The target is endoribonuclease YbeY from a Tissierellia bacterium: MDILIDSDRKIDALHLSLVCDAVRSVLEIEGLTGEGEVSILFVDDEEIQRLNDEYRGINEVTDVLSFPQFETIEDIRSQVYSVLGDVVINLDRCKEQASLFGHSLQREIAYLTIHSMYHLLGYDHMDPVEKTQMRQKEEKAFALIKGAE

The starting design is a 66-residue minibinder: MAERRYHFLINDGGKIYLVSDDPEMAEEADEDVEFLPLEEVSPEIREHIERRAAGAPRPGREAKAR

This is the structural model for those sequences.
Amino acid sequence: MDILIDSDRKIDALHLSLVCDAVRSVLEIEGLTGEGEVSILFVDDEEIQRLNDEYRGINEVTDVLSFPQFETIEDIRSQVYSVLGDVVINLDRCKEQASLFGHSLQREIAYLTIHSMYHLLGYDHMDPVEKTQMRQKEEKAFALIKGAE
Amino acid sequence: MAERRYHFLINDGGKIYLVSDDPEMAEEADEDVEFLPLEEVSPEIREHIERRAAGAPRPGREAKAR
């Protein structure tokens, strides 16, 4: 699985490695061994607000947007080569959230990456059962990542 | 006007590449991030990077926030 990261700014190798570890942790937990790609975009407040408005009809800044290509993880397993989709991360909002809630920036980046990866795999949290299932998967994936504290 | 855009590729071994057709981007590489000329990547990755230069995510299924 190739990980493609595009940015409007230079990204610290620590954060690039963290995103990579988060992606691979999810793939490992879910047993996804096929070839493919996943795309991560780092953007600012203004760009993610435009994307949120364009694709969700919500003209607000957010911390992350996910653009899945598959309805279910079983659809992904049937592919020879899987283009999983795009994750758009607002790094400025990550820094703000980490400061506001007393979390490390590394923890916030890892969490958002894991959370968004599960959206790309077709998971959601629309009801309490789905929310609990998704959270349990995220906790397992997060536990595999070193340095995300 | 335009800020410099960065394109990174991370392979199965965890090796991080900074990919560009601009040789001046080689100055942004270091011991942790190796410079890789755009002409040396696979056609699939080159196509992706060229699409990303426009900055748009792929349209697909319903977009999700947190």
């Amino acid at each position: 699985m190739d990980i493609l990261i595009d940015s409007d700014r230079k990204i610290d190798a620590l954060h690039l490695s963290l995103v990579c570890d988060a992606v691979r942790s999810v793939l490992e937990i879910e047993g996804l061994t096929g070839e493919g790609e996943v795309s991560i975009l780092f953007v600012d407040d203004e760009e993610i607000q435009r994307l949120n408005d364009e694709y969700r009809g919500i003209n607000e800044v957010t911390d992350v947007l996910s653009f899945p290509q598959f309805e279910t993880i079983e659809d992904i397993r049937s592919q020879v080569y899987s283009v999983l989709g795009d994750v758009v991360i607002n790094l400025d909002r990550c820094k703000e959230q980490a400061s506001l809630f007393g979390h490390s920036l590394q923890r916030e980046i890892a969490y958002l990456t894991i959370h968004s990866m599960y959206h790309l795999l077709g998971y959601d949290h629309m009801d309490p059962v789905e929310k609990t299932q998704m959270r349990q998967k995220e906790e397992k994936a997060f536990a595999l990542i070193k340095g995300a504290e | 006007m335009a800020e410099r855009r960065y394109h990174f590729l991370i392979n199965d071994g965890g090796k991080i590449y900074l990919v560009s057709d601009d040789p001046e981007m080689a100055e942004e590489a270091d011991e942790d991030v190796e410079f890789l000329p755009l002409e040396e990547v696979s056609p699939e990755i080159r196509e992706h990077i060229e699409r990303r230069a426009a900055g748009a995510p792929r349209p697909g299924r319903e977009a999700k926030a947190r």

The binder's first strand pairs with the target backbone at Ile3, Ile5 and Ser7, and its second helix lies over target Leu4, Asp6, Ser39 and Leu41. Its C-terminal loop runs past target Tyr55 and Phe67 to reach target His119 and Asp63. All structures and binding effects described here are computed predictions, not experimental measurements. Each variant is made from, and compared with, the best design so far, called the incumbent.

## Variant 1

With L9E/H48N/R66K, predicted binding is weaker. Binder Glu9 places a negative charge beside target Asp2, where leucine had packed. Binder Asn48 hydrogen-bonds to target Glu37 instead of Asp6, and binder Lys66 keeps the salt bridge to target Asp63 but not to Glu108. Charge repulsion is a plausible cost, although no substitution is isolated.

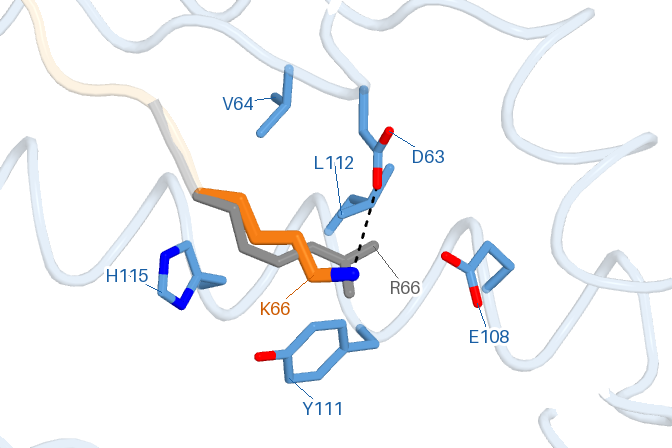
R66K is shown with the old side chain gray, the new one orange, and target residues including Asp63, Glu108 and Tyr111 blue. These views use one predicted model apiece and draw its polar contacts as dashes; only those that persist from model to model count as bonds in the text.

## Variant 2

R4K/A63L/A65Q leaves predicted binding about the same. Binder Leu63 extends alanine's packing to target Tyr55 and Leu65, while binder Gln65 trades a backbone hydrogen bond with target His119 for bonds to Arg56 and Thr62. Binder position 4 stays peripheral. Gains and losses may cancel.

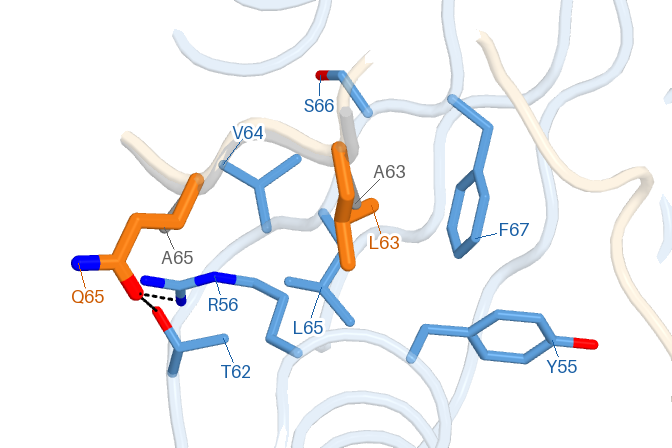
A65Q and A63L are shown with target Tyr55, Arg56, Thr62 and Phe67.

## Variant 3

Predicted binding is essentially unchanged by R52V/K64R. Binder Val52 still rests against target Asp6 and Leu41 but loses arginine's links to target Ser39 and Asp86, suggesting that these bring little net benefit here. Binder Arg64 reproduces lysine's contacts, including the salt bridge to target Asp124.

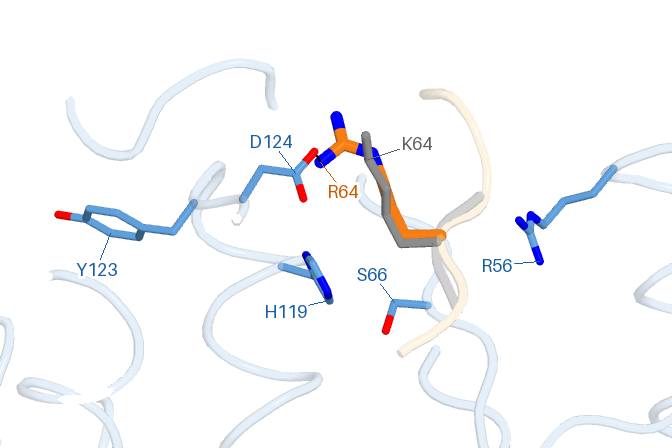
K64R is shown with target Ser66, His119 and Asp124.

## Variant 4

F8Y/R66N is predicted to bind more tightly and replaces the starting design as the incumbent. Binder Tyr8 keeps the ring's packing against target Ile5, Ile11 and Leu16, and its hydroxyl adds a hydrogen bond to the Ile11 backbone. Binder Asn66 exchanges salt bridges with target Asp63 and Glu108 for hydrogen bonds to Asp63 and His115. Either substitution could supply the gain.

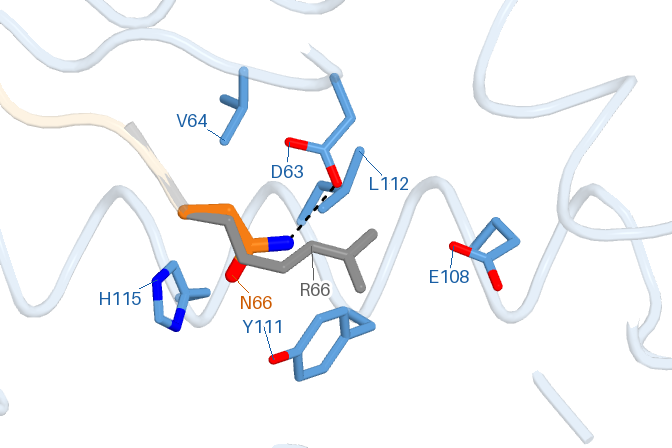
R66N is shown with target Asp63, Glu108 and His115.

## Variant 5

R52K/G60A/N66P makes no appreciable difference to predicted binding and is not kept. Binder Lys52 retains the salt bridge to target Asp86 but loses polar links to Asp6 and Ser39. Binder Pro66 lacks asparagine's hydrogen bonds. New packing of binder Ala60 against target Phe67 and Pro68 may compensate.

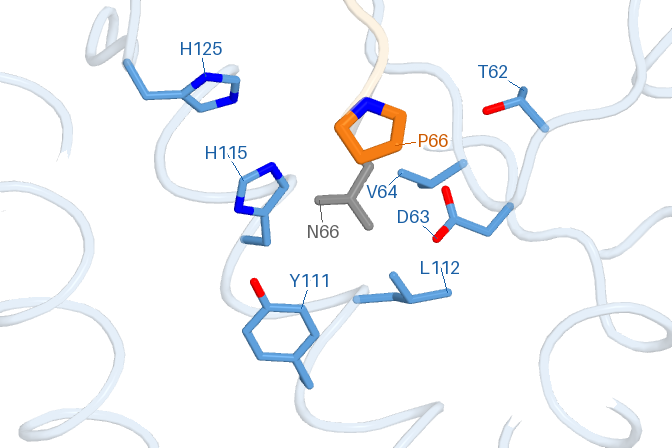
N66P is shown with target Asp63, Val64 and His115.

## Variant 6

Predicted binding is stronger with H48S/R52H/G55V, and all three substitutions are carried forward. Binder His52 gives up salt bridges to target Asp6 and Asp86, but keeps the hydrogen bond to target Ser39 and packs across Leu4, Asp6, Ser39 and Leu41. Binder Ser48 bonds to target Glu37 instead of Asp6. Where glycine had no lasting contact, binder Val55 meets target Glu47 and makes a backbone hydrogen bond to target Arg50. Broader packing may outweigh the lost charge pairs.

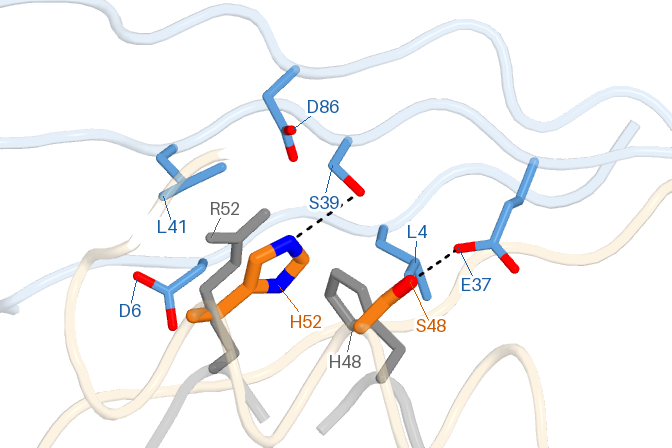
R52H and H48S are shown with target Leu4, Asp6, Glu37, Ser39 and Leu41.

## Variant 7

The double reversion H52R/V55G is predicted to bind more weakly. Binder Arg52 regains the salt bridge to target Asp86 but no longer packs against target Leu4 or Ser39, and binder Gly55 only grazes target Glu47 and Arg50. Since binder Ser48 remains, the result points to a contribution from His52, Val55 or both.

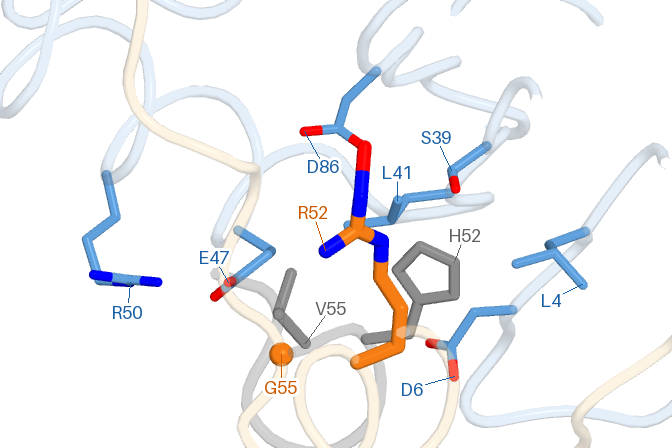
H52R and V55G are shown with target Ser39, Glu47, Arg50 and Asp86.

## Variant 8

Y6F/D32G/H52R gives weaker predicted binding. Binder Phe6 preserves tyrosine's contacts, whereas binder Gly32 loses touch with target Ala13. Binder Arg52 again exchanges packing against target Leu4 for a salt bridge to target Asp86. Its recurrence suggests that arginine suits this sheet surface less well than histidine, though other substitutions accompany it both times.

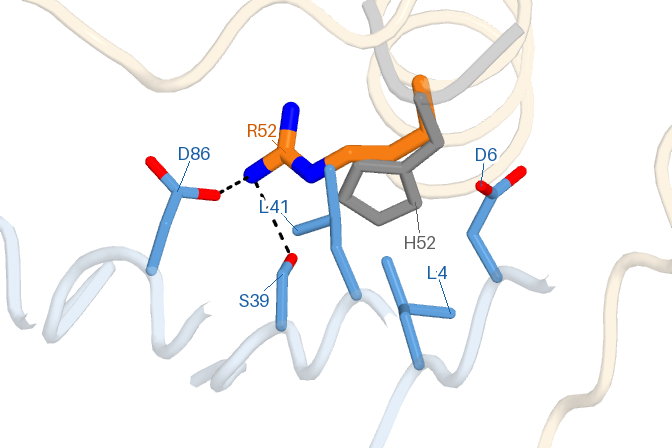
H52R is shown with target Leu4, Ser39, Leu41 and Asp86.

## Variant 9

With E44S/A54K/P59R, the design is predicted to bind more tightly and becomes the incumbent. Binder Ser44 hydrogen-bonds to target Glu37, where glutamate had leaned on target Tyr81, and removing a negative charge near Glu37 may also help. Binder Arg59 replaces a scarcely engaged proline, forming a salt bridge with target Glu54 and lying against target Tyr55. Binder position 54 stays marginal, making the other two the likelier contributors.

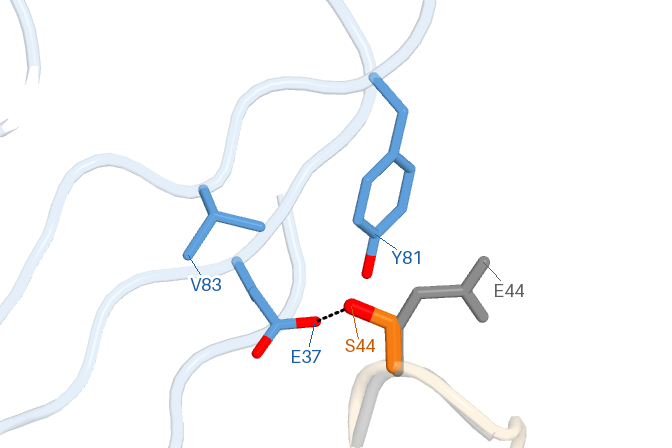
E44S is shown with target Glu37, Tyr81 and Val83.

## Variant 10

For E3D/R61K/K64R, predicted binding is about level with the incumbent. Binder Lys61 keeps the backbone hydrogen bond to target Pro68 and the packing along that loop, losing the salt bridge to target Glu71, which appears dispensable. Binder Arg64 again matches lysine, and binder position 3 has no persistent contact in either form.

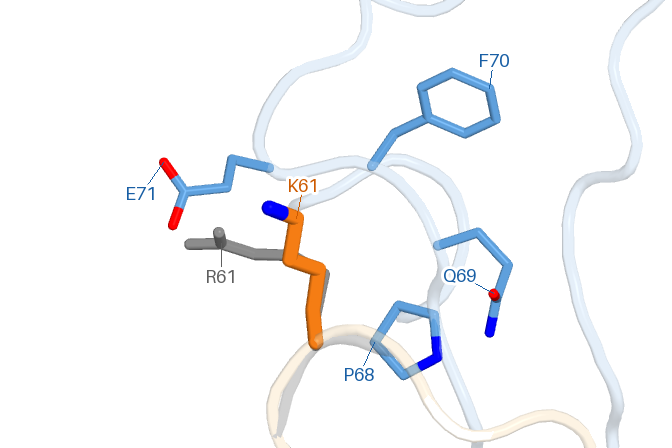
R61K is shown with target Pro68, Gln69, Phe70 and Glu71.

## Variant 11

Predicted binding is weaker for I16L/D32F/V33W. Binder Leu16 still touches target Leu16 but loses target Ala13, which binder Phe32 now contacts. Binder Trp33, like valine, only brushes the target. Elsewhere, the salt bridge from binder Asp12 to target Arg24 disappears. The large rings gain little contact and may disturb the local fit.

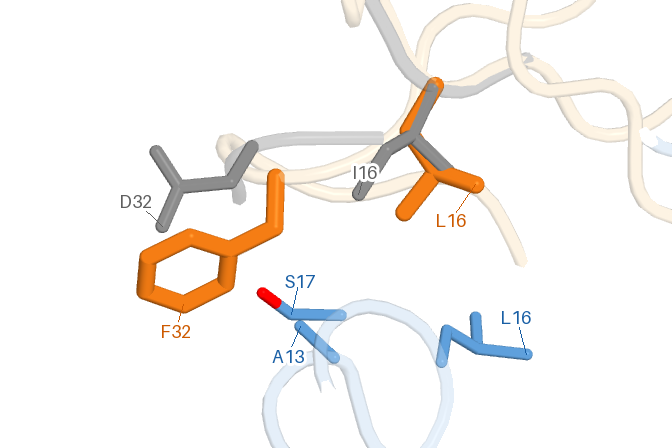
I16L and D32F are shown with target Ala13, Leu16 and Ser17.

## Variant 12

E3L/Y8E/N11S is predicted to bind far more weakly. Binder Glu8 maintains strand pairing but loses tyrosine's packing against target Ile5, Ile11 and Leu16, along with its hydrogen bond to Ile11. Contacts at binder positions 3 and 11 are unchanged. The likeliest cause is therefore the replacement of a ring by a carboxylate at a hydrophobic patch.

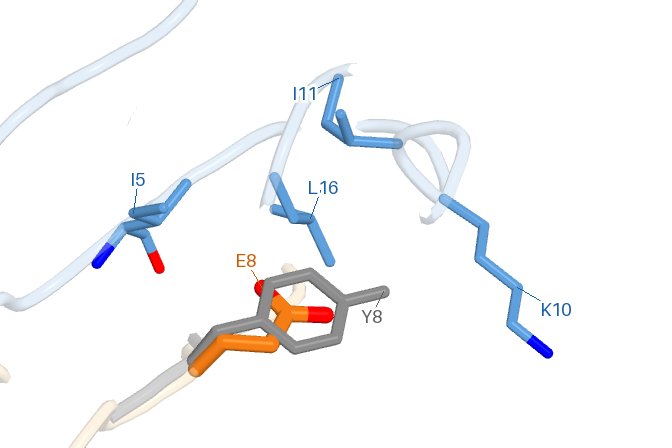
Y8E is shown with target Ile5, Lys10, Ile11 and Leu16.

## Variant 13

R5W/I10V/R61L weakens predicted binding. Binder Trp5 packs more widely than arginine but forfeits the salt bridge to target Asp6 and the hydrogen bond to the target Phe42 backbone. The shorter binder Val10 no longer reaches target Ile5, and binder Leu61 cannot pair with the charge of target Glu71. Variant 10 tolerates that last loss, so positions 5 and 10 are more suspect.

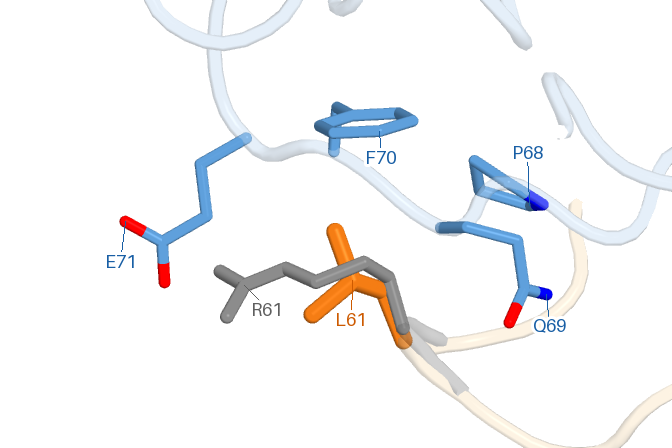
R61L is shown with target Pro68, Gln69, Phe70 and Glu71.

## Variant 14

E28T/E31V has little effect on predicted binding. Binder Thr28 replaces the salt bridge to target Lys10 with a backbone hydrogen bond, and binder position 31 remains unengaged. This charge pair appears replaceable, and the incumbent stands.

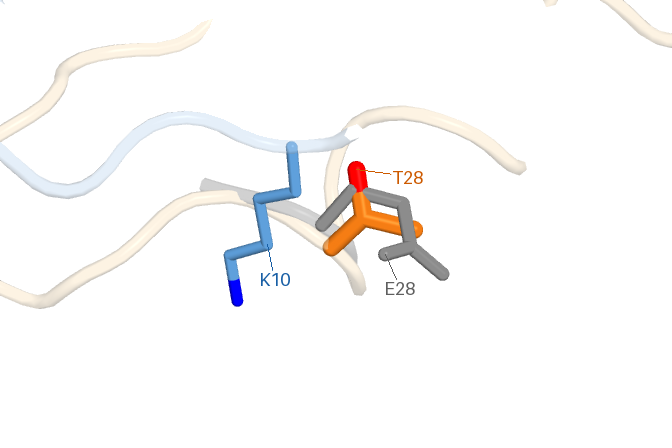
E28T is shown with target Lys10.

## Variant 15

With R5Y/Y6E/I10L, predicted binding is much weaker. Binder Tyr5 lacks arginine's polar links to target Asp6 and Phe42. Binder Glu6 retains strand pairing but loses the ring's packing along target Asp8, Arg9 and Lys10. Binder Leu10 preserves isoleucine's contacts, so positions 5 and 6 probably matter more. The hydrogen bond from binder Tyr8 to target Ile11 also goes, suggesting a disturbance along the strand.

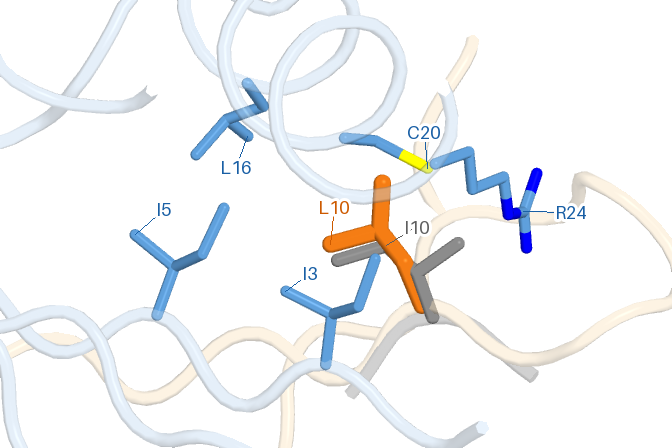
I10L is shown with target Ile3, Ile5 and Cys20.

## Variant 16

Predicted binding holds roughly steady with R4L/E31G/H52N, which is not adopted. Binder Asn52 packs less widely than histidine but still touches target Asp6 and Leu41 and hydrogen-bonds to target Ser39. A compact polar side chain may be sufficient there. Binder positions 4 and 31 make little or no contact before or after.

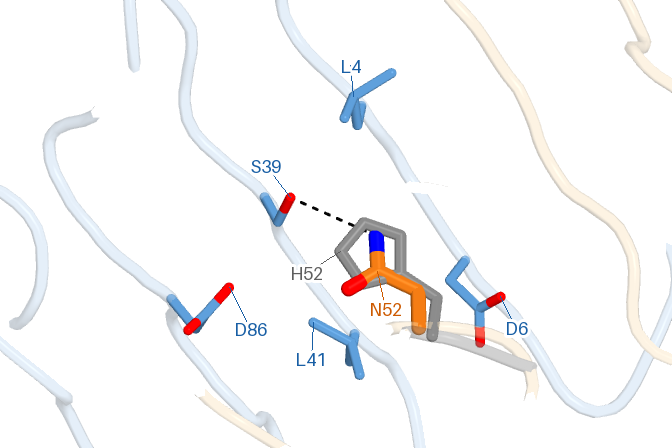
H52N is shown with target Leu4, Asp6, Ser39 and Leu41.

## Variant 17

Y6K/A63K is predicted to bind far more weakly. No reliable bound arrangement emerges, so new contacts cannot explain the result. In the incumbent, binder Tyr6 lies against target Arg9 and Lys10, and binder Ala63 against target Arg56. Either lysine could meet charge repulsion, and losing the ring may add to the cost.

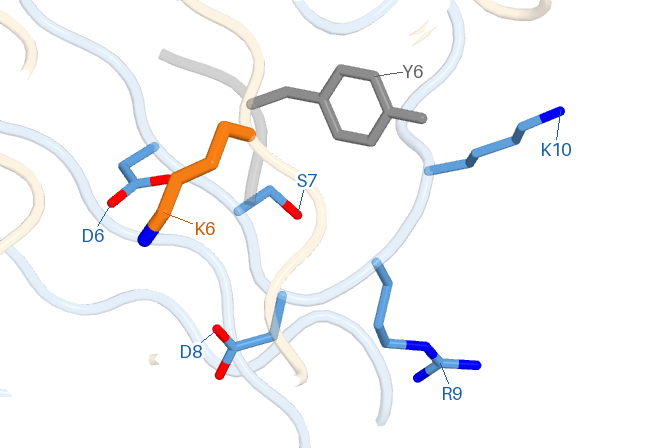
Y6K is shown with target Ser7, Asp8, Arg9 and Lys10.

## Variant 18

R5L/P57N makes predicted binding much weaker. Binder Leu5 loses arginine's polar links and only skims target Ser7 and Asp8. Binder Asn57 has no stable contact, whereas proline nestles among target Leu51, Tyr55, Phe67 and Asp86. Proline's rigid, nonpolar ring may anchor the loop, but the two losses cannot be separated.

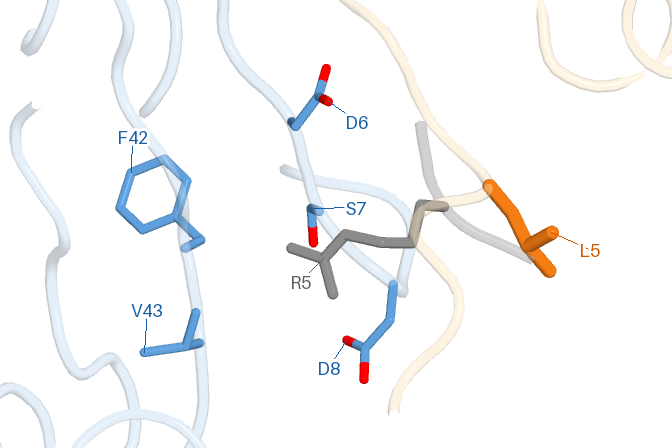
R5L is shown with target Asp6, Ser7, Asp8 and Phe42.

## Final design and target preferences

The best design overall is variant 9: MAERRYHYLINDGGKIYLVSDDPEMAEEADEDVEFLPLEEVSPSIRESIERHAKVAPRRGREAKAN

It carries F8Y/E44S/H48S/R52H/A54K/G55V/P59R/R66N and is predicted to bind far more tightly than the starting design.

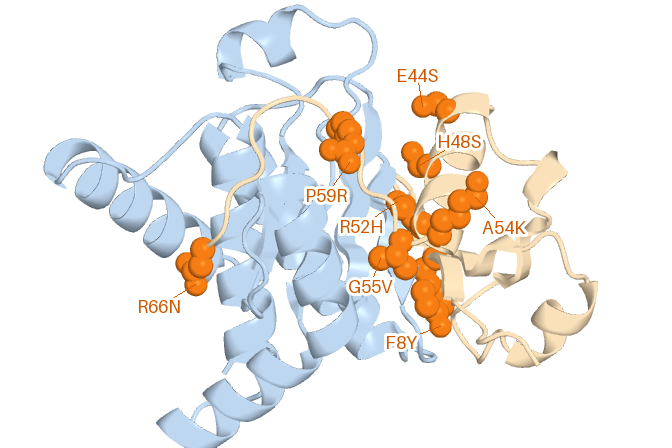
The final complex is shown with the target pale blue, the binder pale orange, and side chains that differ from the start as orange spheres.

The predictions favor a binder that pairs with the target's edge strand and reinforces that pairing with side chains, although grouped substitutions make each positional preference an inference. Binder Tyr8 offers a ring to the hydrophobic patch at target Ile5, Ile11 and Leu16, plus a hydroxyl to the backbone. Alongside it, the favored binder has arginine at 5 for target Asp6, tyrosine at 6 against the neighboring target loop, and a hydrophobic residue at 10 long enough to reach target Ile5.

On the binder's second helix, the predictions favor compact polar residues: serines at 44 and 48 for target Glu37, and histidine or asparagine at 52 for target Ser39. In the binder's tail, they favor Val55 and Pro57 for packing, Arg59 for target Glu54, and lysine or arginine at 64 for target Asp124. Binder positions 4 and 31 appear tolerant.

Weaker predicted binding accompanies charged replacements for the rings at binder positions 6 and 8, an acid at 9, a return to arginine at 52, bulky aromatics at 32 and 33, and loss of binder Arg5 or Pro57, so these are the changes to avoid.